# A minibinder against a thioredoxin family protein

The target was a thioredoxin family protein from a Margulisiibacteriota bacterium.

Target sequence: MIKIEVVGTESEEQQDMLRNVHHAIHELKLEAEVDEITDVNEIADRFGMVVTPAIFVNGKLKCQGHIIDVEKIKECLKEVK

Starting binder: PMSPAELAREALRFFIGVMLRRPDPRASFAEQLEKARETGPRQFGLSPEAFEAVVQEGIRDFERLAA

Folding the sequences together gives this model.
Amino acid sequence: MIKIEVVGTESEEQQDMLRNVHHAIHELKLEAEVDEITDVNEIADRFGMVVTPAIFVNGKLKCQGHIIDVEKIKECLKEVK
Amino acid sequence: PMSPAELAREALRFFIGVMLRRPDPRASFAEQLEKARETGPRQFGLSPEAFEAVVQEGIRDFERLAA
Repeated sequence: MIKIEVVGTESEEQQDMLRNVHHAIHELKLEAEVDEITDVNEIADRFGMVVTPAIFVNGKLKCQGHIIDVEKIKECLKEVK
Repeated sequence: PMSPAELAREALRFFIGVMLRRPDPRASFAEQLEKARETGPRQFGLSPEAFEAVVQEGIRDFERLAA
């Protein structure tokens, strides 16, 4: 089971990111657990220097910045091995 | 489009803002910088020298804001 953490402050971009992550999971037929991390102190302590919104897969940064496109998210998730 | 260095600077700026709100901002910032130096170059696709330049800019900004 893959653990996906969507990291960023609450915003419309964050909500779109979460929706697109779920869509990408379904298209790739992944079994994944998705958590949203929105607390800025937790982000700094656990994830360090990242540009939000960001996607971590099994604790490894795969995407950061203003990436909300389902196809780009799928590419980030495919890099999981 | 943002370069790897610009992305690193943006991330560090966010970081400084969070650290300044901590009870001991200096200790928090120093600890997180140590972690960032270990993984940051690879995370942002920068040489260690290029990443260190970003770190040095961040240190100057932090010292100015914390003063």

All structures and changes in binding described here were computed, not measured.

## The binder's second and third helices

The first variant combined Phe44 to His, in the second helix, with Phe51 to Ile, in the third, and was predicted to be neutral. Neither it nor the starting design could be placed reliably on the target, so contacts offered no explanation. The starting design remained the parent, the basis for further mutation.

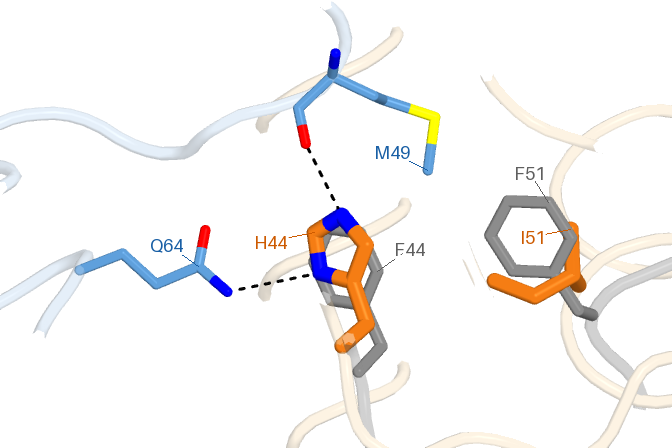
Phe44 to His and Phe51 to Ile near target Met49 and Gln64, with old side chains gray, new ones orange and target residues blue. Dashes in these pictures mark polar contacts in a single prediction; the discussion ignores those that don't recur across predictions.

Gln32 to Phe, in the second helix, increased predicted affinity greatly. The binder now took up a well-defined position, with the new ring against target Ala44, Gly48 and Met49. Alanine and glycine leave room for a broad side chain, and covering this patch with a nonpolar ring probably anchored the complex. This variant became the parent.

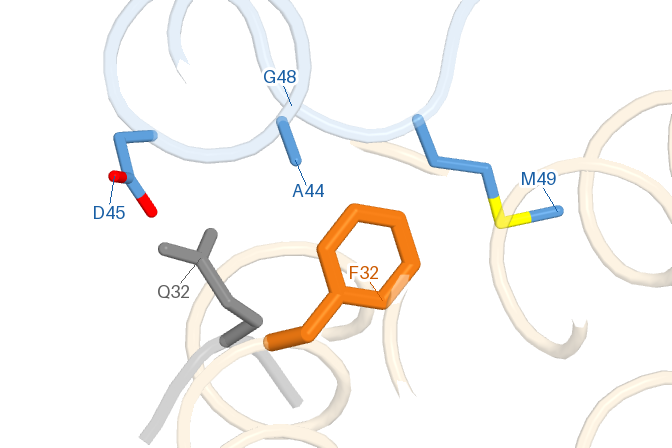
Gln32 to Phe with target Ala44, Asp45, Gly48 and Met49.

## The first helix and the surface around target Val40 and Met49

Phe14 to Val, in the first helix, scored below the parent. The phenylalanine had rested on target Thr9 and Val40, whereas valine made no lasting contact, presumably because it was too short.

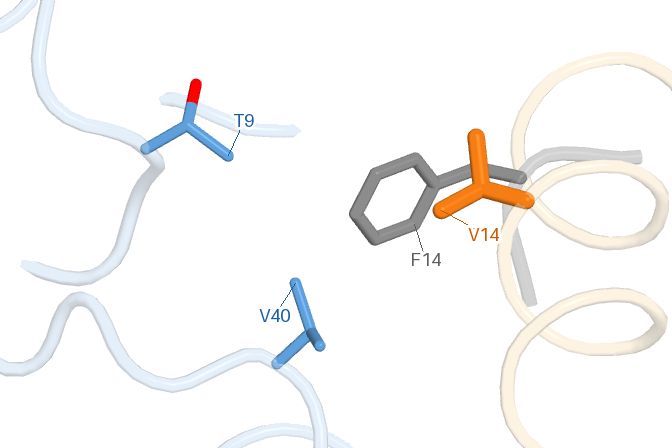
Phe14 to Val with target Thr9 and Val40.

Together, Glu10 to Lys and Phe44 to Gln were predicted to be deleterious. Lys10 lay against target Val51, which the glutamate had only grazed. Gln44 exchanged the ring's packing on target Met49 and Val51 for hydrogen bonds to the Met49 backbone and Gln64, and binder Phe14 left target Thr9. The new bonds may not have repaid the lost nonpolar contact, though the charge reversal could also have contributed.

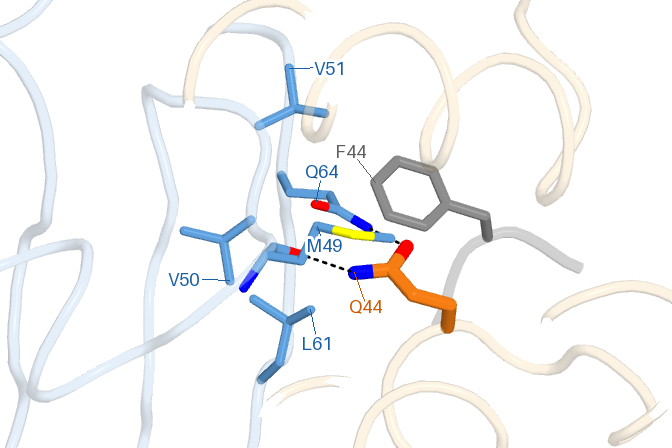
Phe44 to Gln with target Met49, Val50, Val51, Leu61 and Gln64.

With Phe14 to Met, predicted affinity decreased. Methionine gave up the contacts with target Thr9 and Val40 and merely brushed Thr52. Since both a short and a long aliphatic residue fell short, the site seemed to prefer a broad, rigid ring.

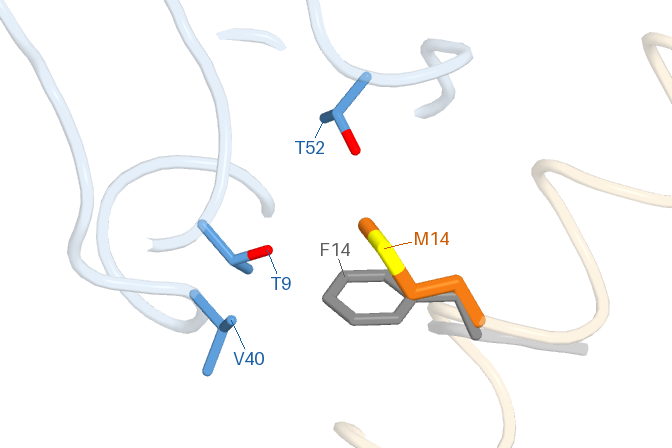
Phe14 to Met with target Thr9, Val40 and Thr52.

The pairing of Ala11 to Leu with Phe15 to Ile, both in the first helix, scored far below the parent. Ala11 had sat on target Met49, and Phe15 had spanned Ile43, Ala44, Gly48 and Met49. The variant had no dependable binding arrangement. Crowding at the first position, lost coverage at the second, or both could have been responsible.

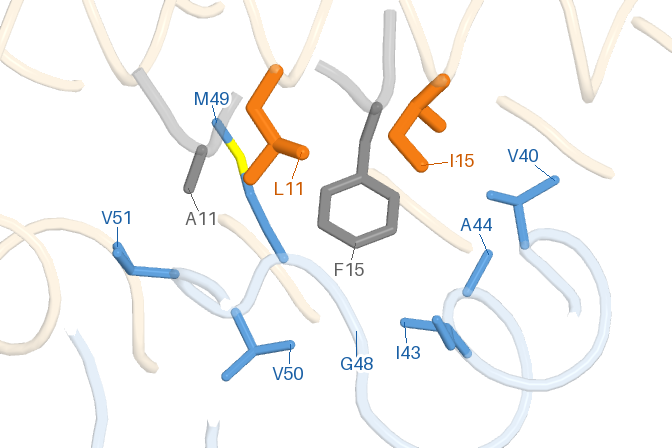
Ala11 to Leu and Phe15 to Ile with target Val40, Ile43, Ala44 and Gly48 through Val51.

Val18 to Leu was expected to hurt badly. Both side chains touched target Val40, but farther back along the helix, binder Leu7 lost target Val51 and Phe14 lost Thr9. The longer leucine may have propped the helix away from the surface.

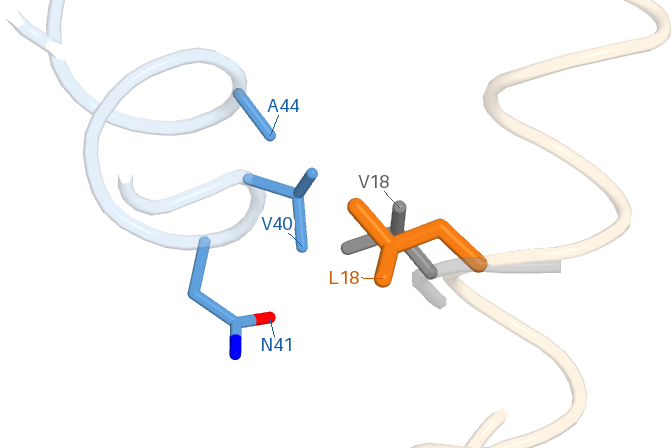
Val18 to Leu with target Val40, Asn41 and Ala44.

## The second helix and the loop before it

Changing Phe44 to Leu lowered predicted affinity. Leucine kept the contact with target Met49 but not Val51, and binder Ala11 also parted from Met49. Nonpolar character alone was apparently insufficient without the reach of the ring.

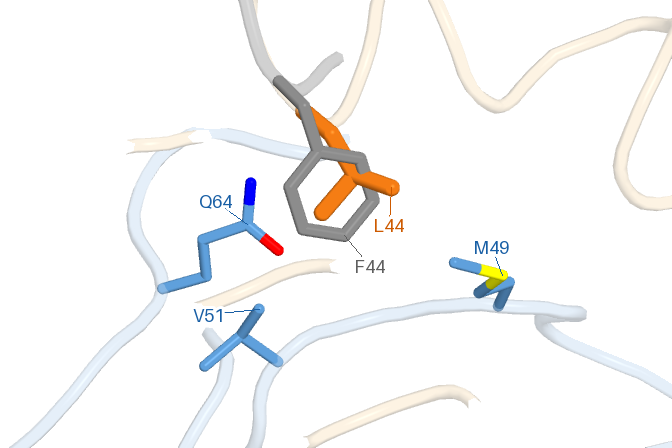
Phe44 to Leu with target Met49, Val51 and Gln64.

Arg22 to Trp, in the loop, combined with Phe44 to Asn was predicted to be strongly deleterious. The arginine had hydrogen bonded to target Asn41 and formed a salt bridge with Asp45. With both that charge and the ring at 44 removed, the binder's placement became uncertain, and the two effects could not be separated.

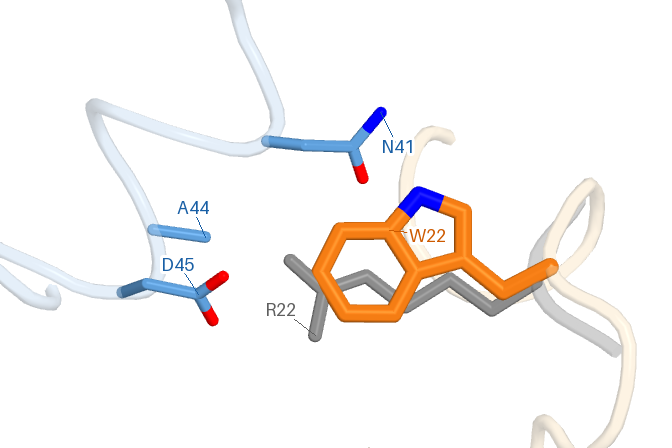
Arg22 to Trp with target Asn41, Ala44 and Asp45, the variant laid onto the parent's pose.

Phe32 to Leu scored below the parent. Of target Ala44, Gly48 and Met49, leucine retained only Gly48. Binder Gln43 gained a hydrogen bond to target Gln64, but Phe14 lost Thr9. The aromatic ring's value probably lay in covering the whole patch.

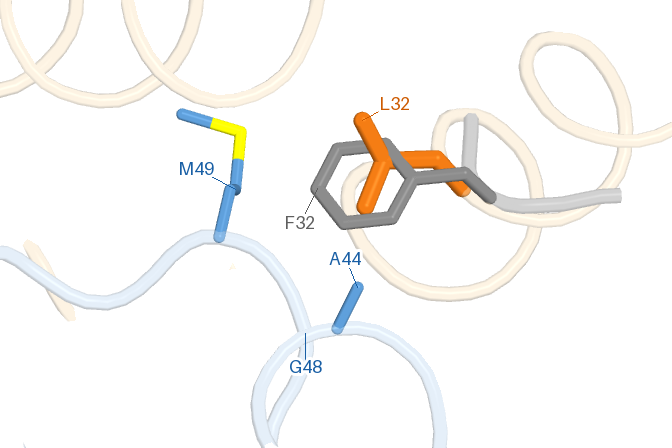
Phe32 to Leu with target Ala44, Gly48 and Met49.

For Gln43 to Arg, predicted affinity increased sharply. Glutamine had touched target Leu61 and bonded through its backbone to Gln64. Arginine preserved both contacts, added packing on Val50 and Phe56, and donated hydrogen bonds to the backbone of Phe47 and Met49. Neighboring binder Phe44 also gained target Val50. Arginine likely suited the site because its long stem could lie on nonpolar residues while its tip reached backbone carbonyls. The mutation was carried forward.

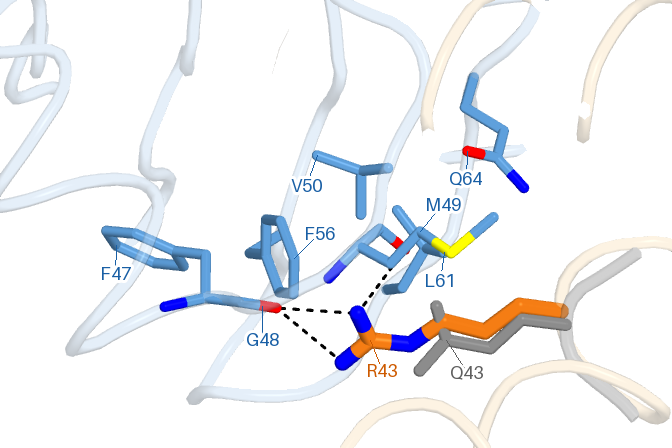
Gln43 to Arg with target Phe47 through Val50, Phe56, Leu61 and Gln64.

## Along the first helix and into the loop

Leu7 to Arg, in the first helix, together with Phe15 to Tyr was expected to hurt. Arg7 only skimmed target Val51, where leucine had packed. Tyr15 kept Ile43, Ala44 and Met49 but replaced packing on Val50 with a hydrogen bond to its backbone. Binder Glu10 lost its hydrogen bond to target His66, Ala11 lost Val51 and Phe14 lost Thr9, suggesting that one or both mutations had shifted the helix.

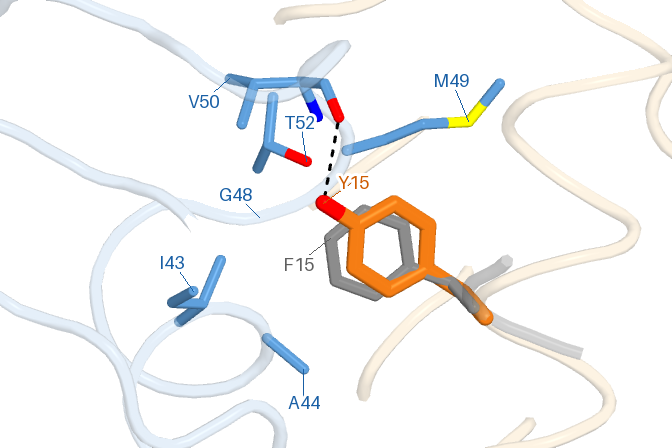
Phe15 to Tyr with target Ile43, Ala44, Gly48, Met49, Val50 and Thr52.

A variant carrying Leu7 to Val and Arg22 to Met scored far below the parent. Valine scarcely reached target Val51, and methionine lay on Asn41 but could not replace the salt bridge to Asp45. Between them, binder Glu10, Ala11 and Phe14 lost target His66, Val51 and Val40, respectively. The helix may have loosened at both ends.

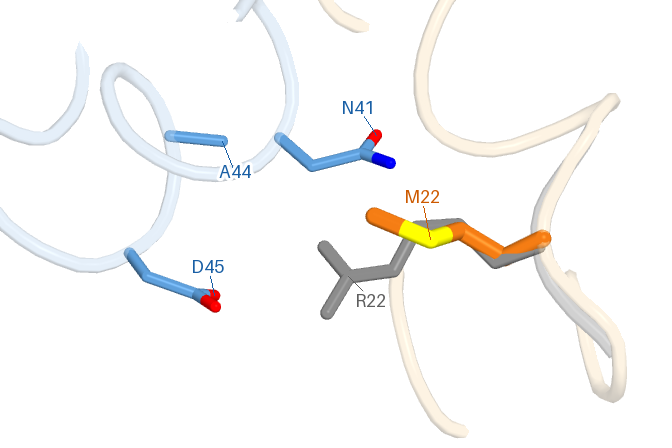
Arg22 to Met with target Asn41, Ala44 and Asp45.

Phe15 to Ala with Arg22 to Tyr produced a large decrease in predicted affinity. Alanine held none of the ring's contacts with target Ile43, Ala44, Met49 and Val50. Tyrosine packed on Asn41 and Asp45 and replaced the salt bridge with a hydrogen bond. Binder Phe14 and Val18 gained contacts while Phe32 and Phe44 lost some, perhaps a rearrangement around the vacated space, although neither mutation was isolated.

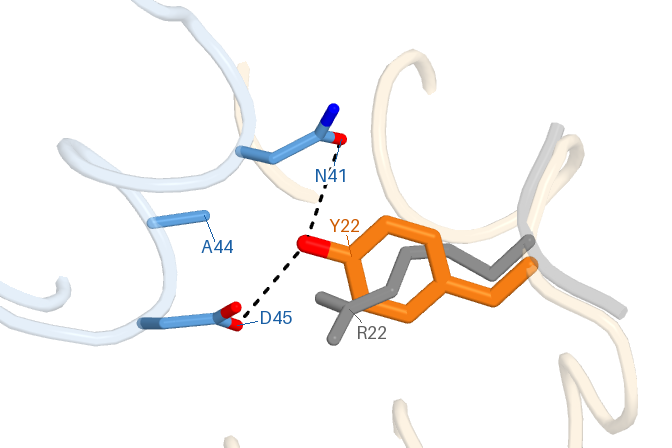
Arg22 to Tyr with target Asn41, Ala44 and Asp45.

Ala11 to Ile was predicted to be deleterious. Isoleucine touched the same target residues, Met49 and Val51, but binder Glu10 lost His66, Phe14 lost Thr9 and Arg43 lost Val50. As with the earlier leucine here, extra bulk may have prevented close approach.

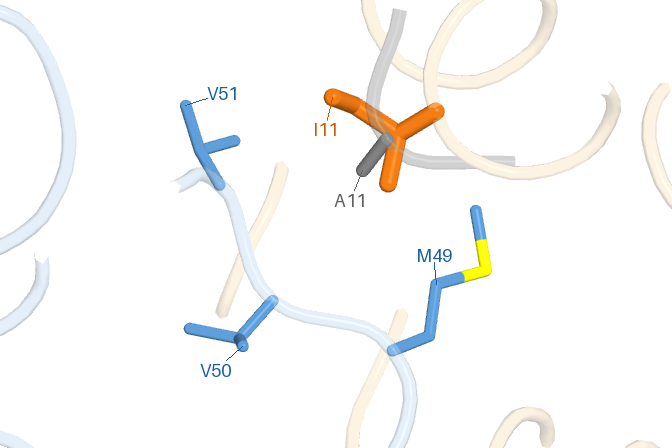
Ala11 to Ile with target Met49, Val50 and Val51.

## Around target Ala44

Pro1 to Ser, at the binder's N terminus, with Lys35 to Arg, in the second helix, scored above the parent. Neither residue at position 1 engaged the target consistently. Lys35 had made only glancing contact with target Asp45, whereas arginine hydrogen bonded to the Ala44 backbone. That bond was a plausible source of the gain, though an effect of the serine could not be excluded. Both mutations were kept.

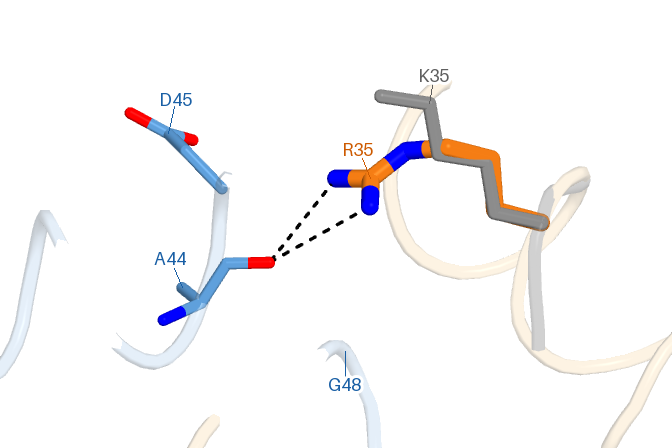
Lys35 to Arg with target Ala44, Asp45 and Gly48.

Phe15 to Glu decreased predicted affinity. The ring had covered target Ile43, Ala44, Gly48, Met49 and Val50, while glutamate touched only Ala44. Binder Phe32 also lost Ala44, and Phe44 lost Val50. A carboxylate is costly to bury and was probably a poor match for this nonpolar surface.

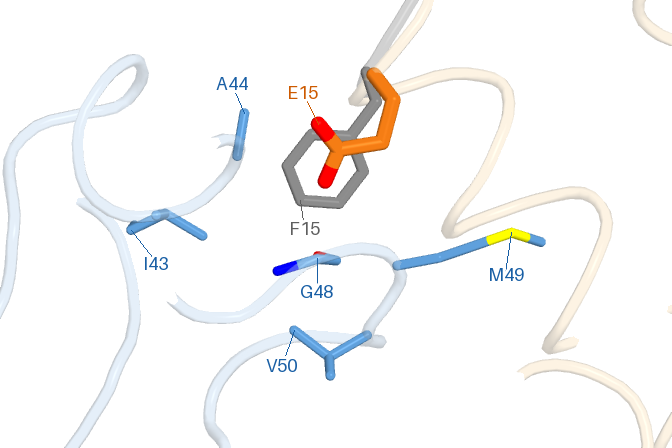
Phe15 to Glu with target Ile43, Ala44, Gly48, Met49 and Val50.

## The whole interface

The best design carried Pro1 to Ser, Gln32 to Phe, Lys35 to Arg and Gln43 to Arg. It scored far above the starting design, with a confidently predicted interface.

Final binder: SMSPAELAREALRFFIGVMLRRPDPRASFAEFLERARETGPRRFGLSPEAFEAVVQEGIRDFERLAA

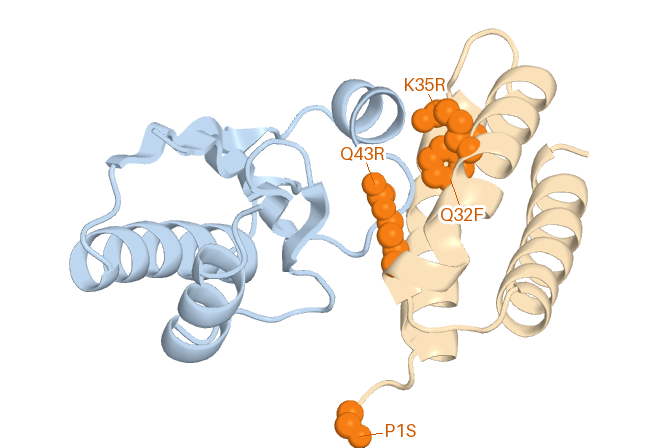
The final complex, with the target pale blue, the binder pale orange and side chains that differ from the start as orange spheres.

The predictions favored a binder that covered target Met49 and its nonpolar neighbors with phenylalanines at positions 15, 32 and 44, and placed another at 14 against Thr9 and Val40. Beside these rings, they favored the compact Ala11 and Val18. Arginine was preferred at 43, where it combined packing with hydrogen bonds to the target backbone. Support for Arg35 at the Ala44 backbone, Arg22 at Asp45 and Leu7 at Val51 was less direct, coming only from paired mutations. The changes to avoid, by these predictions, were smaller or more polar replacements for the rings, added bulk at 11 or 18, and probably loss of the positive charge facing target Asp45.